Biochemist: Which surface of the target does this nanobody cover? The target is EthD, an ethyl tert-butyl ether degradation protein from Pseudomonadota.

Its sequence is: MFKIMIFARRKAGLSREELMSIYEEEHIALTNDLVAQEKLPPMVDYRRNYIDHDSAMNVGAIDFDVVTEVWFEDQAGFEANRRGLSDPQVAQLVGEDMAKFLDLTDIRYVVVDERRGGGEAP

The starting nanobody is: QLQLVESGGGLVQAGGSMRLSCAASGTIGGMLVGWHRQAPGKQRELVAKIIFDSTAYDDSVKGRFTISRDNTKNTVYLQMNSLKVEDTAVYYCAAKVSLISNKDYWGQGTQVTVSS

Predicted complex (target, then binder):
């Protein structure tokens, strides 16, 4: 299993509800369509975690609104996804859609080593 | 493979204006493009960046510099107004071909010199 995490801030002026609505309804539909067209490889899992800022405790300000988690079978699956997203037409479509709800100038991507309850890798 | 070519640098008096251009060898559609600068003896720093209609600026240039793009010319511009001697640096254009890219492409740089 190969996992990435994506940290993003909502587009200036959007409410949390507007962020969630656009991401869940429009962006997920676009992503599914691109997978169906074989322009992107399938993901093993794809989760959006919308930050509840009122729940933050004993920390400074949290400067992102959503953490997106994506799983691939292996590193080759991740590389295929990265190649698909680097195609100019796909990059245009995905980026234009993301610009409706995210601040694209402040997106952070990381590869992570995930561990589950007993310390096992997924 | 992606090539970036900066132009428009030179000598300008303090208070003056200058426009830099960054011409890309391919479509700049979903690219994240930025201008960076490096003054003598200092670290290279981000000045401004653009993707689609979204822009961000370093605080030292807000209100004076404007980044823009022309997709038909595959070119990103940096309009620099109210120039100060402190703006003297080599200015570099840099791009990521997509938001998930881990590789940056850099131009060769263009010198901007602001004289008092």
């Amino acid at each position: 299993m190969f996992k990435i995490m994506i940290f993003a801030r909502r587009k200036a002026g959007l409410s949390r509800e507007e962020l969630m609505s656009i991401y869940e309804e429009e962006h997920i539909a676009l992503t599914n369509d691109l997978v169906a067209q074989e322009k992107l490889p399938p993901m093993v899992d794809y989760r959006r975690n919308y930050i509840d800022h009122d729940s933050a405790m004993n920390v400074g300000a949290i400067d992102f609104d959503v953490v997106t988690e994506v799983w691939f079978e292996d590193q080759a699956g991740f590389e295929a996804n990265r190649r698909g997203l680097s195609d100019p037409q796909v990059a245009q479509l995905v980026g234009e859609d993301m610009a409706k709800f995210l601040d694209l100038t402040d997106i952070r991507y990381v590869v992570v080593d995930e561990r589950r309850g007993g310390g096992e890798a997924p | 493979q992606l090539q970036l070519v900066e132009s428009g640098g030179g000598l300008v008096q303090a208070g003056g204006s200058m426009r830099l251009s960054c011409a890309a060898s391919g479509t700049i559609g979903g690219m994240l493009v930025g201008w960076h600068r490096q003054a003598p003896g200092k670290q290279r720093e981000l000045v401004a960046k653009i993707i689609f209609d979204s822009t961000a600026y370093d605080d030292s240039v807000k209100g004076r510099f404007t980044i823009s793009r022309d997709n038909t010319k595959n070119t990103v511009y940096l309009q620099m107004n109210s120039l100060k001697v402190e703006d003297t640096a080599v200015y570099y254009c840099a791009a990521k071909v997509s938001l998930i890219s881990n590789k940056d492409y850099w131009g060769q740089g263009t010198q901007v010199t602001v004289s008092s």

Structural biologist: It covers a helical stretch, the following loop and part of a strand. All structures and outcomes here are computed predictions, not measurements. Numbering runs sequentially along each chain, with no antibody scheme. The binder's CDR2 lies against target Q92, G95, E96, L104 and T105, while its CDR3 meets target R82, L85, S86, M98, L104 and Y109.

Biochemist: Each variant is built on the best design so far, the incumbent, and compared with it. What do I51->L, F52->N and S54->D do together in CDR2?

Structural biologist: They are computed to be strongly unfavorable. Originally, binder I51 rests on target L104, F52 covers target Q92, G95, E96 and L104, and S54 grazes target T105. The variant has no reliable docked position, so its contacts are unknown, and no single edit can be blamed.

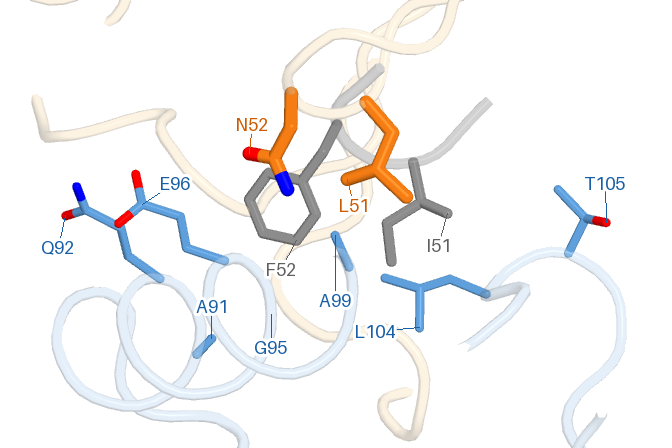
Binder I51->L and F52->N near target G95, E96 and L104, with old side chains gray, new ones orange and target residues blue. Dashes in these pictures mark polar contacts in a single prediction; the description keeps to bonds found in a majority of the models.

Biochemist: What about F52->V alone?

Structural biologist: That is computed to be strongly favorable, and it becomes the incumbent. Valine keeps target G95, E96 and L104, trading Q92 for A99. Binder D53 gains a salt bridge to target K11, and binder S54 now meets target L104 and hydrogen-bonds to its backbone. The smaller side chain may let CDR2 settle closer.

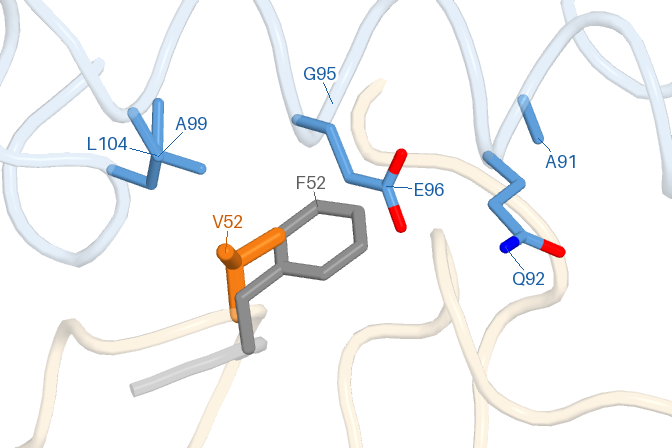
Binder F52->V beside target G95, E96, A99 and L104.

Biochemist: And V97->E, in CDR3?

Structural biologist: It is computed to be unfavorable. Either side chain touches target S86, but binder S98, L99 and N102 lose their packing against target S86, L104 and R82, respectively. The longer, charged glutamate may unsettle the loop.

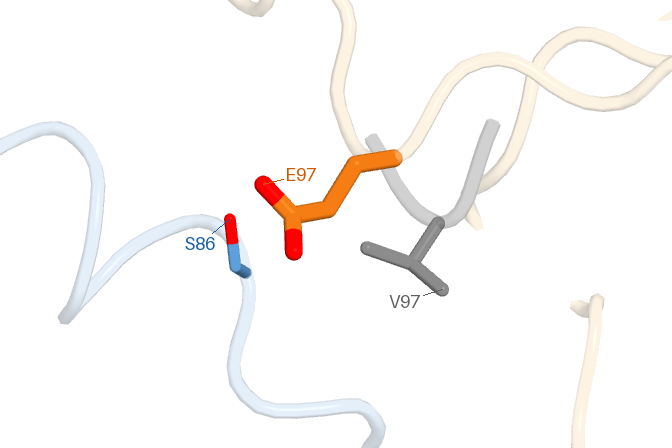
Binder V97->E beside target S86.

Biochemist: How do S54->Q, I100->V and N102->Y fare together?

Structural biologist: The set is computed to be favorable and is carried forward. Where serine bonds only to the backbone of target L104, glutamine also reaches that of A99 and L102, a job suited to its long amide side chain. Binder V100 keeps target L85 and Y109 but gives up R82, against which binder Y102 lies as the asparagine does. Binder L99 gains target I107, although the salt bridge to target K11 and some packing by binder V52 and S98 disappear. The new hydrogen bonds plausibly help, but the edits share the credit.

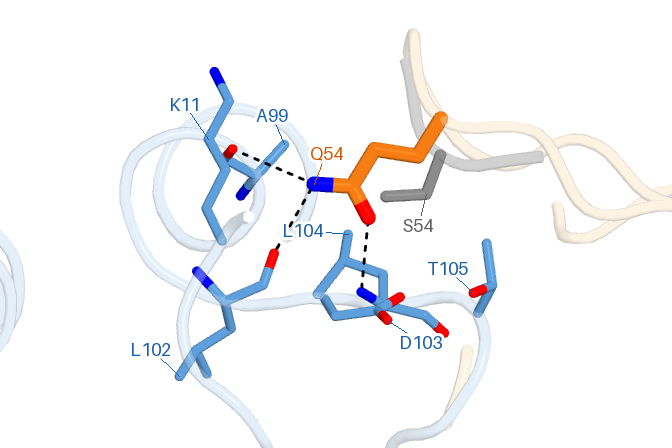
Binder S54->Q among target A99, L102 and L104.

Biochemist: What does L99->V do?

Structural biologist: It is computed to be neutral, so leucine stays. Valine keeps target L104 and exchanges I107 for M98. Binder V100 gains backbone hydrogen bonds to target R82 and Y109 but stops packing against Y109, and binder S98 loses its bond to target S86. These changes seem to cancel.

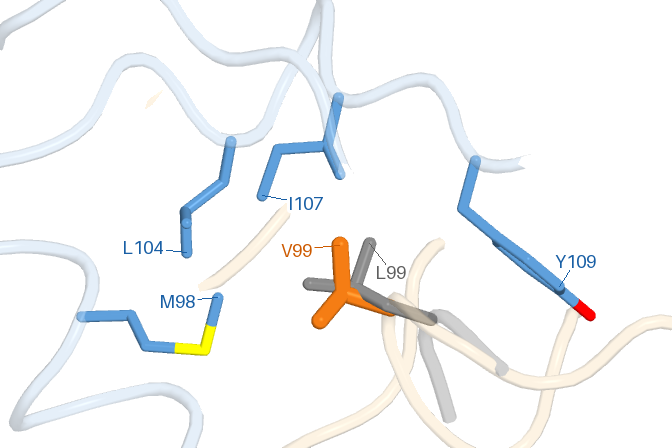
Binder L99->V near target M98, L104 and I107.

Biochemist: And V52->G?

Structural biologist: This edit is computed to be strongly unfavorable. Valine sits against target G95, E96 and A99, whereas glycine holds no lasting contact. CDR3 also loses its bond to target S86 and its contact with I107. Target G95 has no side chain, which probably leaves a shallow hollow that valine fills and glycine cannot.

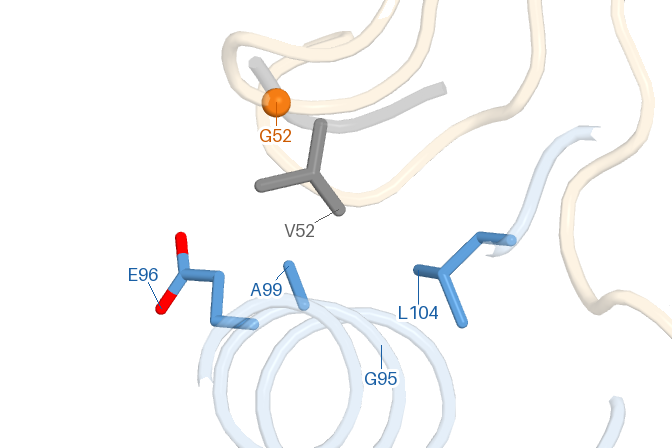
Binder V52->G facing target G95, E96 and A99.

Biochemist: What happens with G30->W, L99->F and V100->M?

Structural biologist: Together they are computed to be unfavorable. In CDR1, tryptophan leans on target A91 and Q92, which glycine only skims. Binder F99 leaves target L104, keeps I107 and adds I6, M98 and Y109. Binder M100 keeps target Y109, loses L85 and gains a backbone bond to R82. The hydrogen bond to target S86 goes. The added bulk may displace useful contacts, though no edit is isolated.

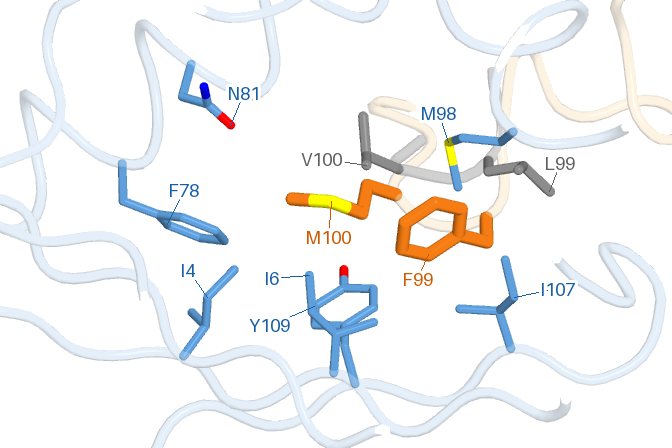
Binder L99->F and V100->M near target I6, M98, I107 and Y109.

Biochemist: How about Q54->F?

Structural biologist: It is computed to be unfavorable by a wide margin. The ring touches target K11, A99, L102, D103 and L104 but cannot make glutamine's hydrogen bonds to the backbone. Despite some gains elsewhere, binder L99 also loses target L104 and I107. Broader packing apparently cannot replace those bonds.

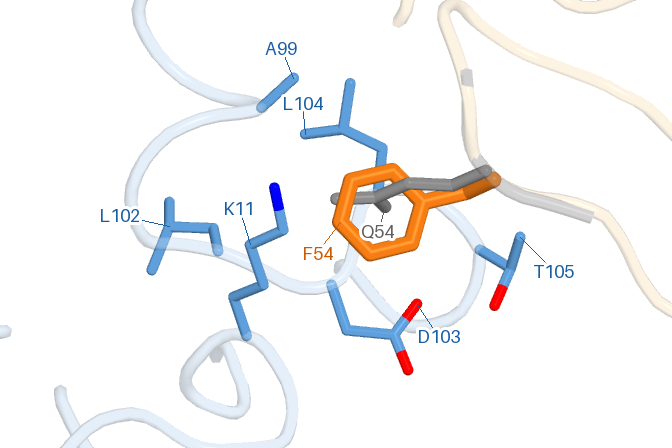
Binder Q54->F among target K11, A99, L102, D103 and L104.

Biochemist: And T55->H?

Structural biologist: The change is computed to be neutral and is not kept. Both residues merely brush target T105, suggesting a peripheral position. Binder L99 loses target I107 without evident cost.

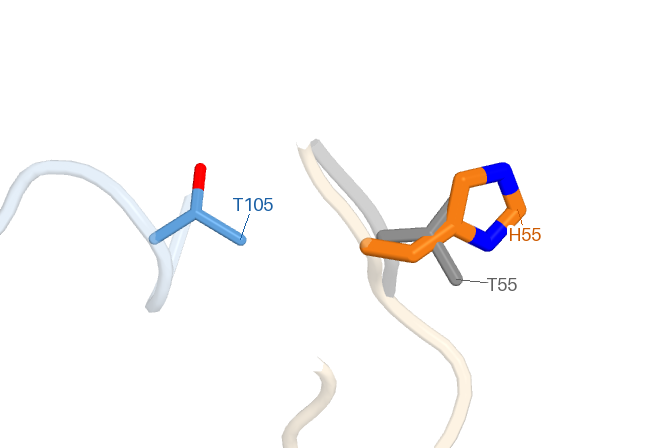
Binder T55->H near target T105.

Biochemist: What does Q54->V give?

Structural biologist: A variant computed to be strongly unfavorable. It cannot be placed on the target with confidence, so there are no new contacts to read. Short, nonpolar valine presumably forfeits glutamine's bonds to the target backbone.

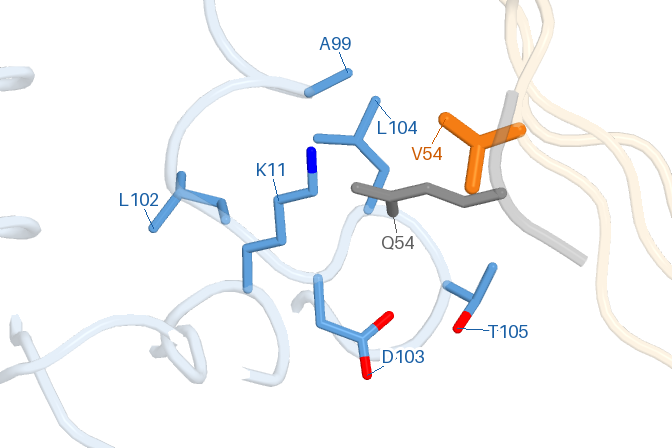
Binder Q54->V with target A99, L102 and L104.

Biochemist: And K49->W?

Structural biologist: That is computed to make little difference, and lysine stays. Lysine lies against target T105 and bonds to its backbone, while tryptophan hardly reaches it. Binder S98 gains packing with target S86, and binder V100 a backbone bond to target R82, which may compensate.

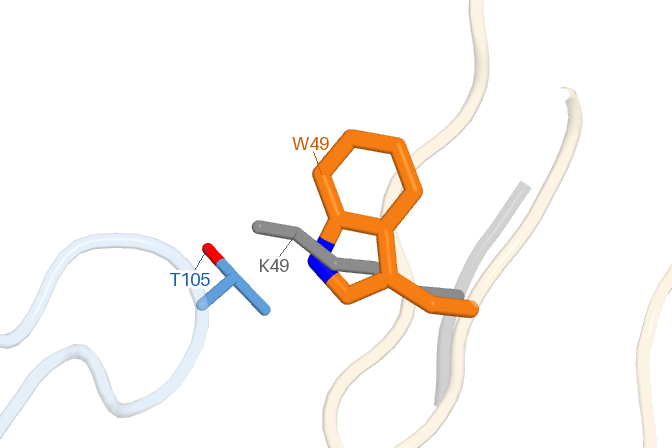
Binder K49->W beside target T105.

Biochemist: How does L99->E fare?

Structural biologist: It is computed to be highly unfavorable. Leucine nestles against target L104 and I107, but glutamate meets only target Y109, and the bond from binder S98 to target S86 is lost. Since valine is tolerated here, the likely problem is the cost of burying a charge in a hydrophobic patch.

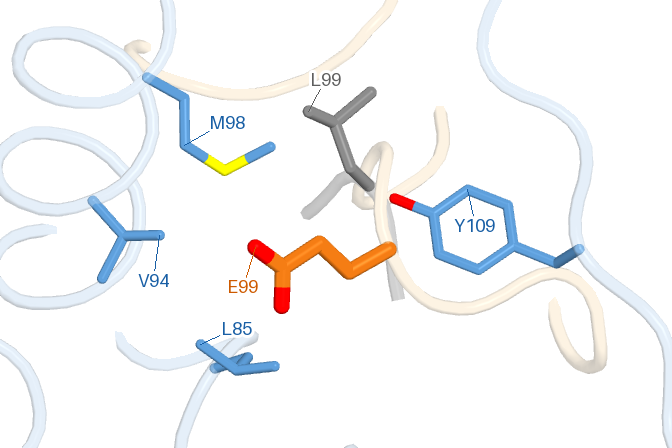
Binder L99->E near target L85, M98 and Y109, with the old binder laid onto the new pose.

Biochemist: What about G30->A, V52->Y and Y102->D?

Structural biologist: The combination is computed to be unfavorable. Alanine makes firmer contact with target A91. Tyrosine retains valine's partners, adds target L104 and bonds to the backbone of E96. Aspartate stays against target R82 and adds a salt bridge. Elsewhere, packing is gained at target S86 and lost at I107. These contacts, mostly gains, do not explain the result.

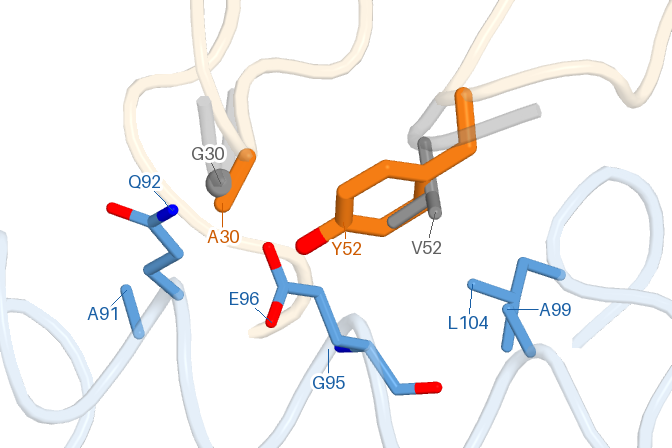
Binder G30->A and V52->Y near target A91, G95, E96 and A99.

Biochemist: And Q54->R?

Structural biologist: Arginine is computed to be strongly unfavorable, and no dependable binding geometry emerges. It can donate hydrogen bonds, so that ability alone seems insufficient. Glutamine's size and neutral amide probably fit the backbone of target A99, L102 and L104 better.

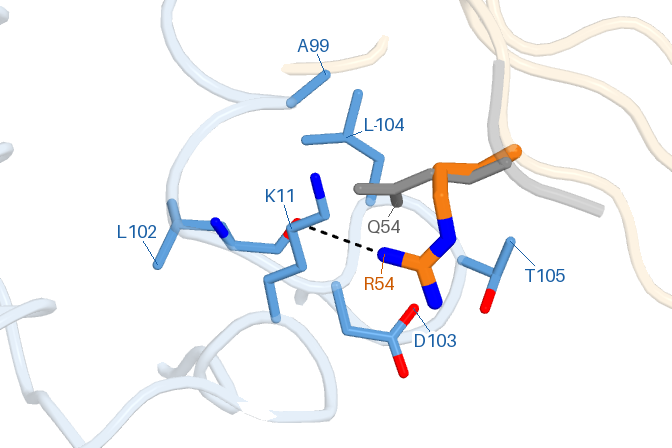
Binder Q54->R with target K11, A99, L102 and L104.

Biochemist: What does V100->D do?

Structural biologist: It is computed to be unfavorable. Valine rests on target L85 and Y109, whereas aspartate only grazes R82 and S86. Binder L99 shifts from target L104 and I107 to L85, and the hydrogen bond to target S86 breaks. A carboxylate seems poorly suited to this nonpolar surface.

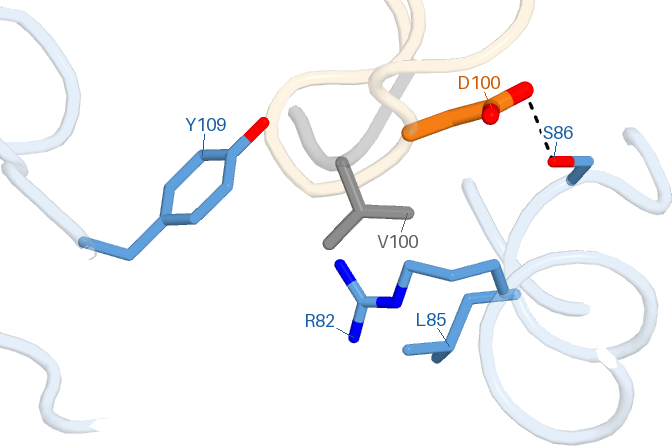
Binder V100->D near target R82, L85, S86 and Y109.

Biochemist: And A56->S?

Structural biologist: The effect is computed to be neutral, leaving the incumbent unchanged. Both small residues sit against target T105, and the hydroxyl adds no hydrogen bond to the target.

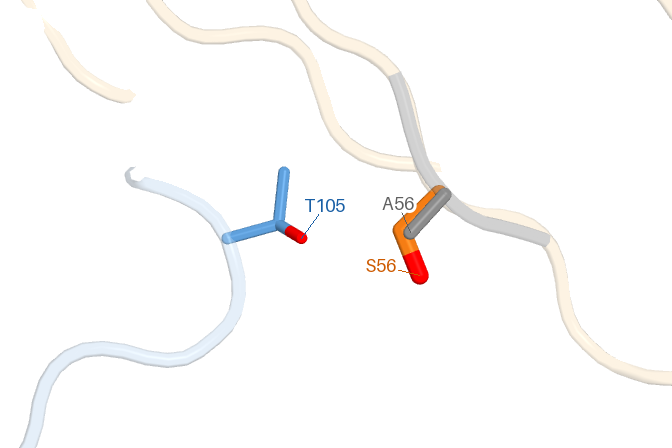
Binder A56->S beside target T105.

Biochemist: How about K103->E?

Structural biologist: This variant is computed to be favorable and takes over as incumbent. Neither residue has a steady target contact. Nearby, binder Y102 gains a hydrogen bond to target E79, binder V100 a backbone bond to target R82, and binder S98 packing with target S86. The charge reversal may act indirectly, through the shape or electrostatics of CDR3.

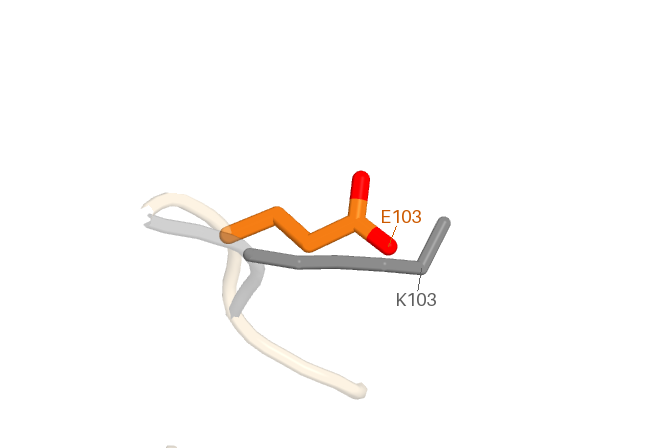
Binder K103->E, with no target residue close enough to be drawn.

Biochemist: And V100->W?

Structural biologist: It is computed to be about even, so valine stays. Tryptophan keeps target L85, Y109 and the backbone bond to R82, trading packing against R82 for V94 and M98. Binder S101 gains a bond to target S86. The site appears to have room for a large hydrophobic group without rewarding it.

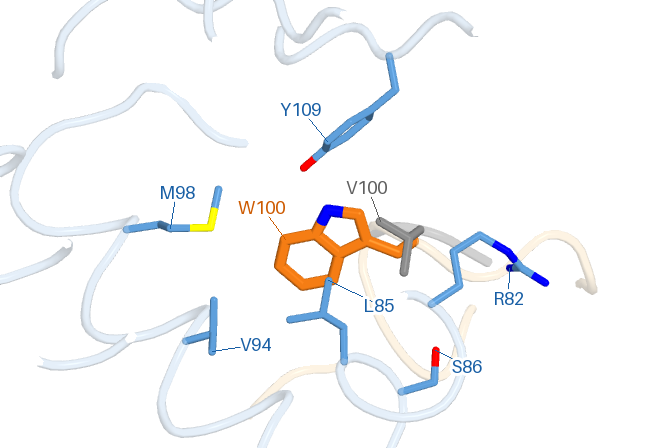
Binder V100->W among target L85, V94, M98 and Y109.

Biochemist: Which design comes out best overall?

Structural biologist: The one carrying F52->V, S54->Q, I100->V, N102->Y and K103->E. It is computed to be strongly favorable relative to the start, with a confidently predicted interface.

Its sequence is: QLQLVESGGGLVQAGGSMRLSCAASGTIGGMLVGWHRQAPGKQRELVAKIIVDQTAYDDSVKGRFTISRDNTKNTVYLQMNSLKVEDTAVYYCAAKVSLVSYEDYWGQGTQVTVSS

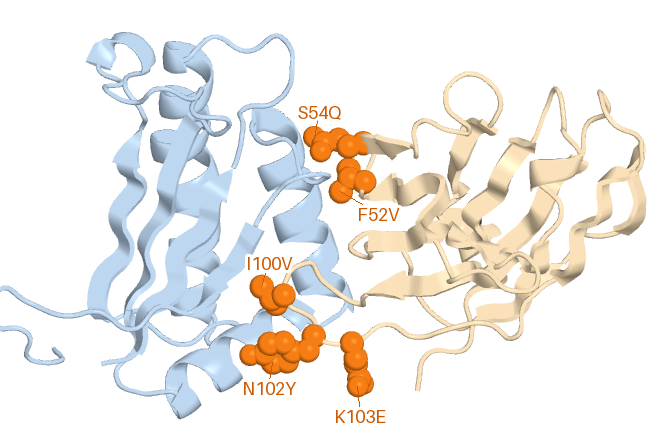
The whole final complex, with the target pale blue, the binder pale orange and side chains that differ from the start as orange spheres.

Biochemist: So what does this target want from a binder?

Structural biologist: In CDR2, the predictions favor a compact hydrophobic residue at 52, against target G95, E96 and A99, and glutamine at 54, bonding to the backbone of target A99, L102 and L104. In CDR3, they favor leucine or valine at 99, on the patch around target M98, L104 and I107, and a hydrophobic residue at 100, over target L85 and Y109. Binder S98 and Y102 add hydrogen bonds to target S86 and E79, and glutamate is preferred to lysine at binder 103.

Binder positions 49, 55 and 56 tolerate the replacements tried. The predictions argue against glycine or phenylalanine at 52, against phenylalanine, valine or arginine at 54, and against acidic side chains at 97, 99 and 100.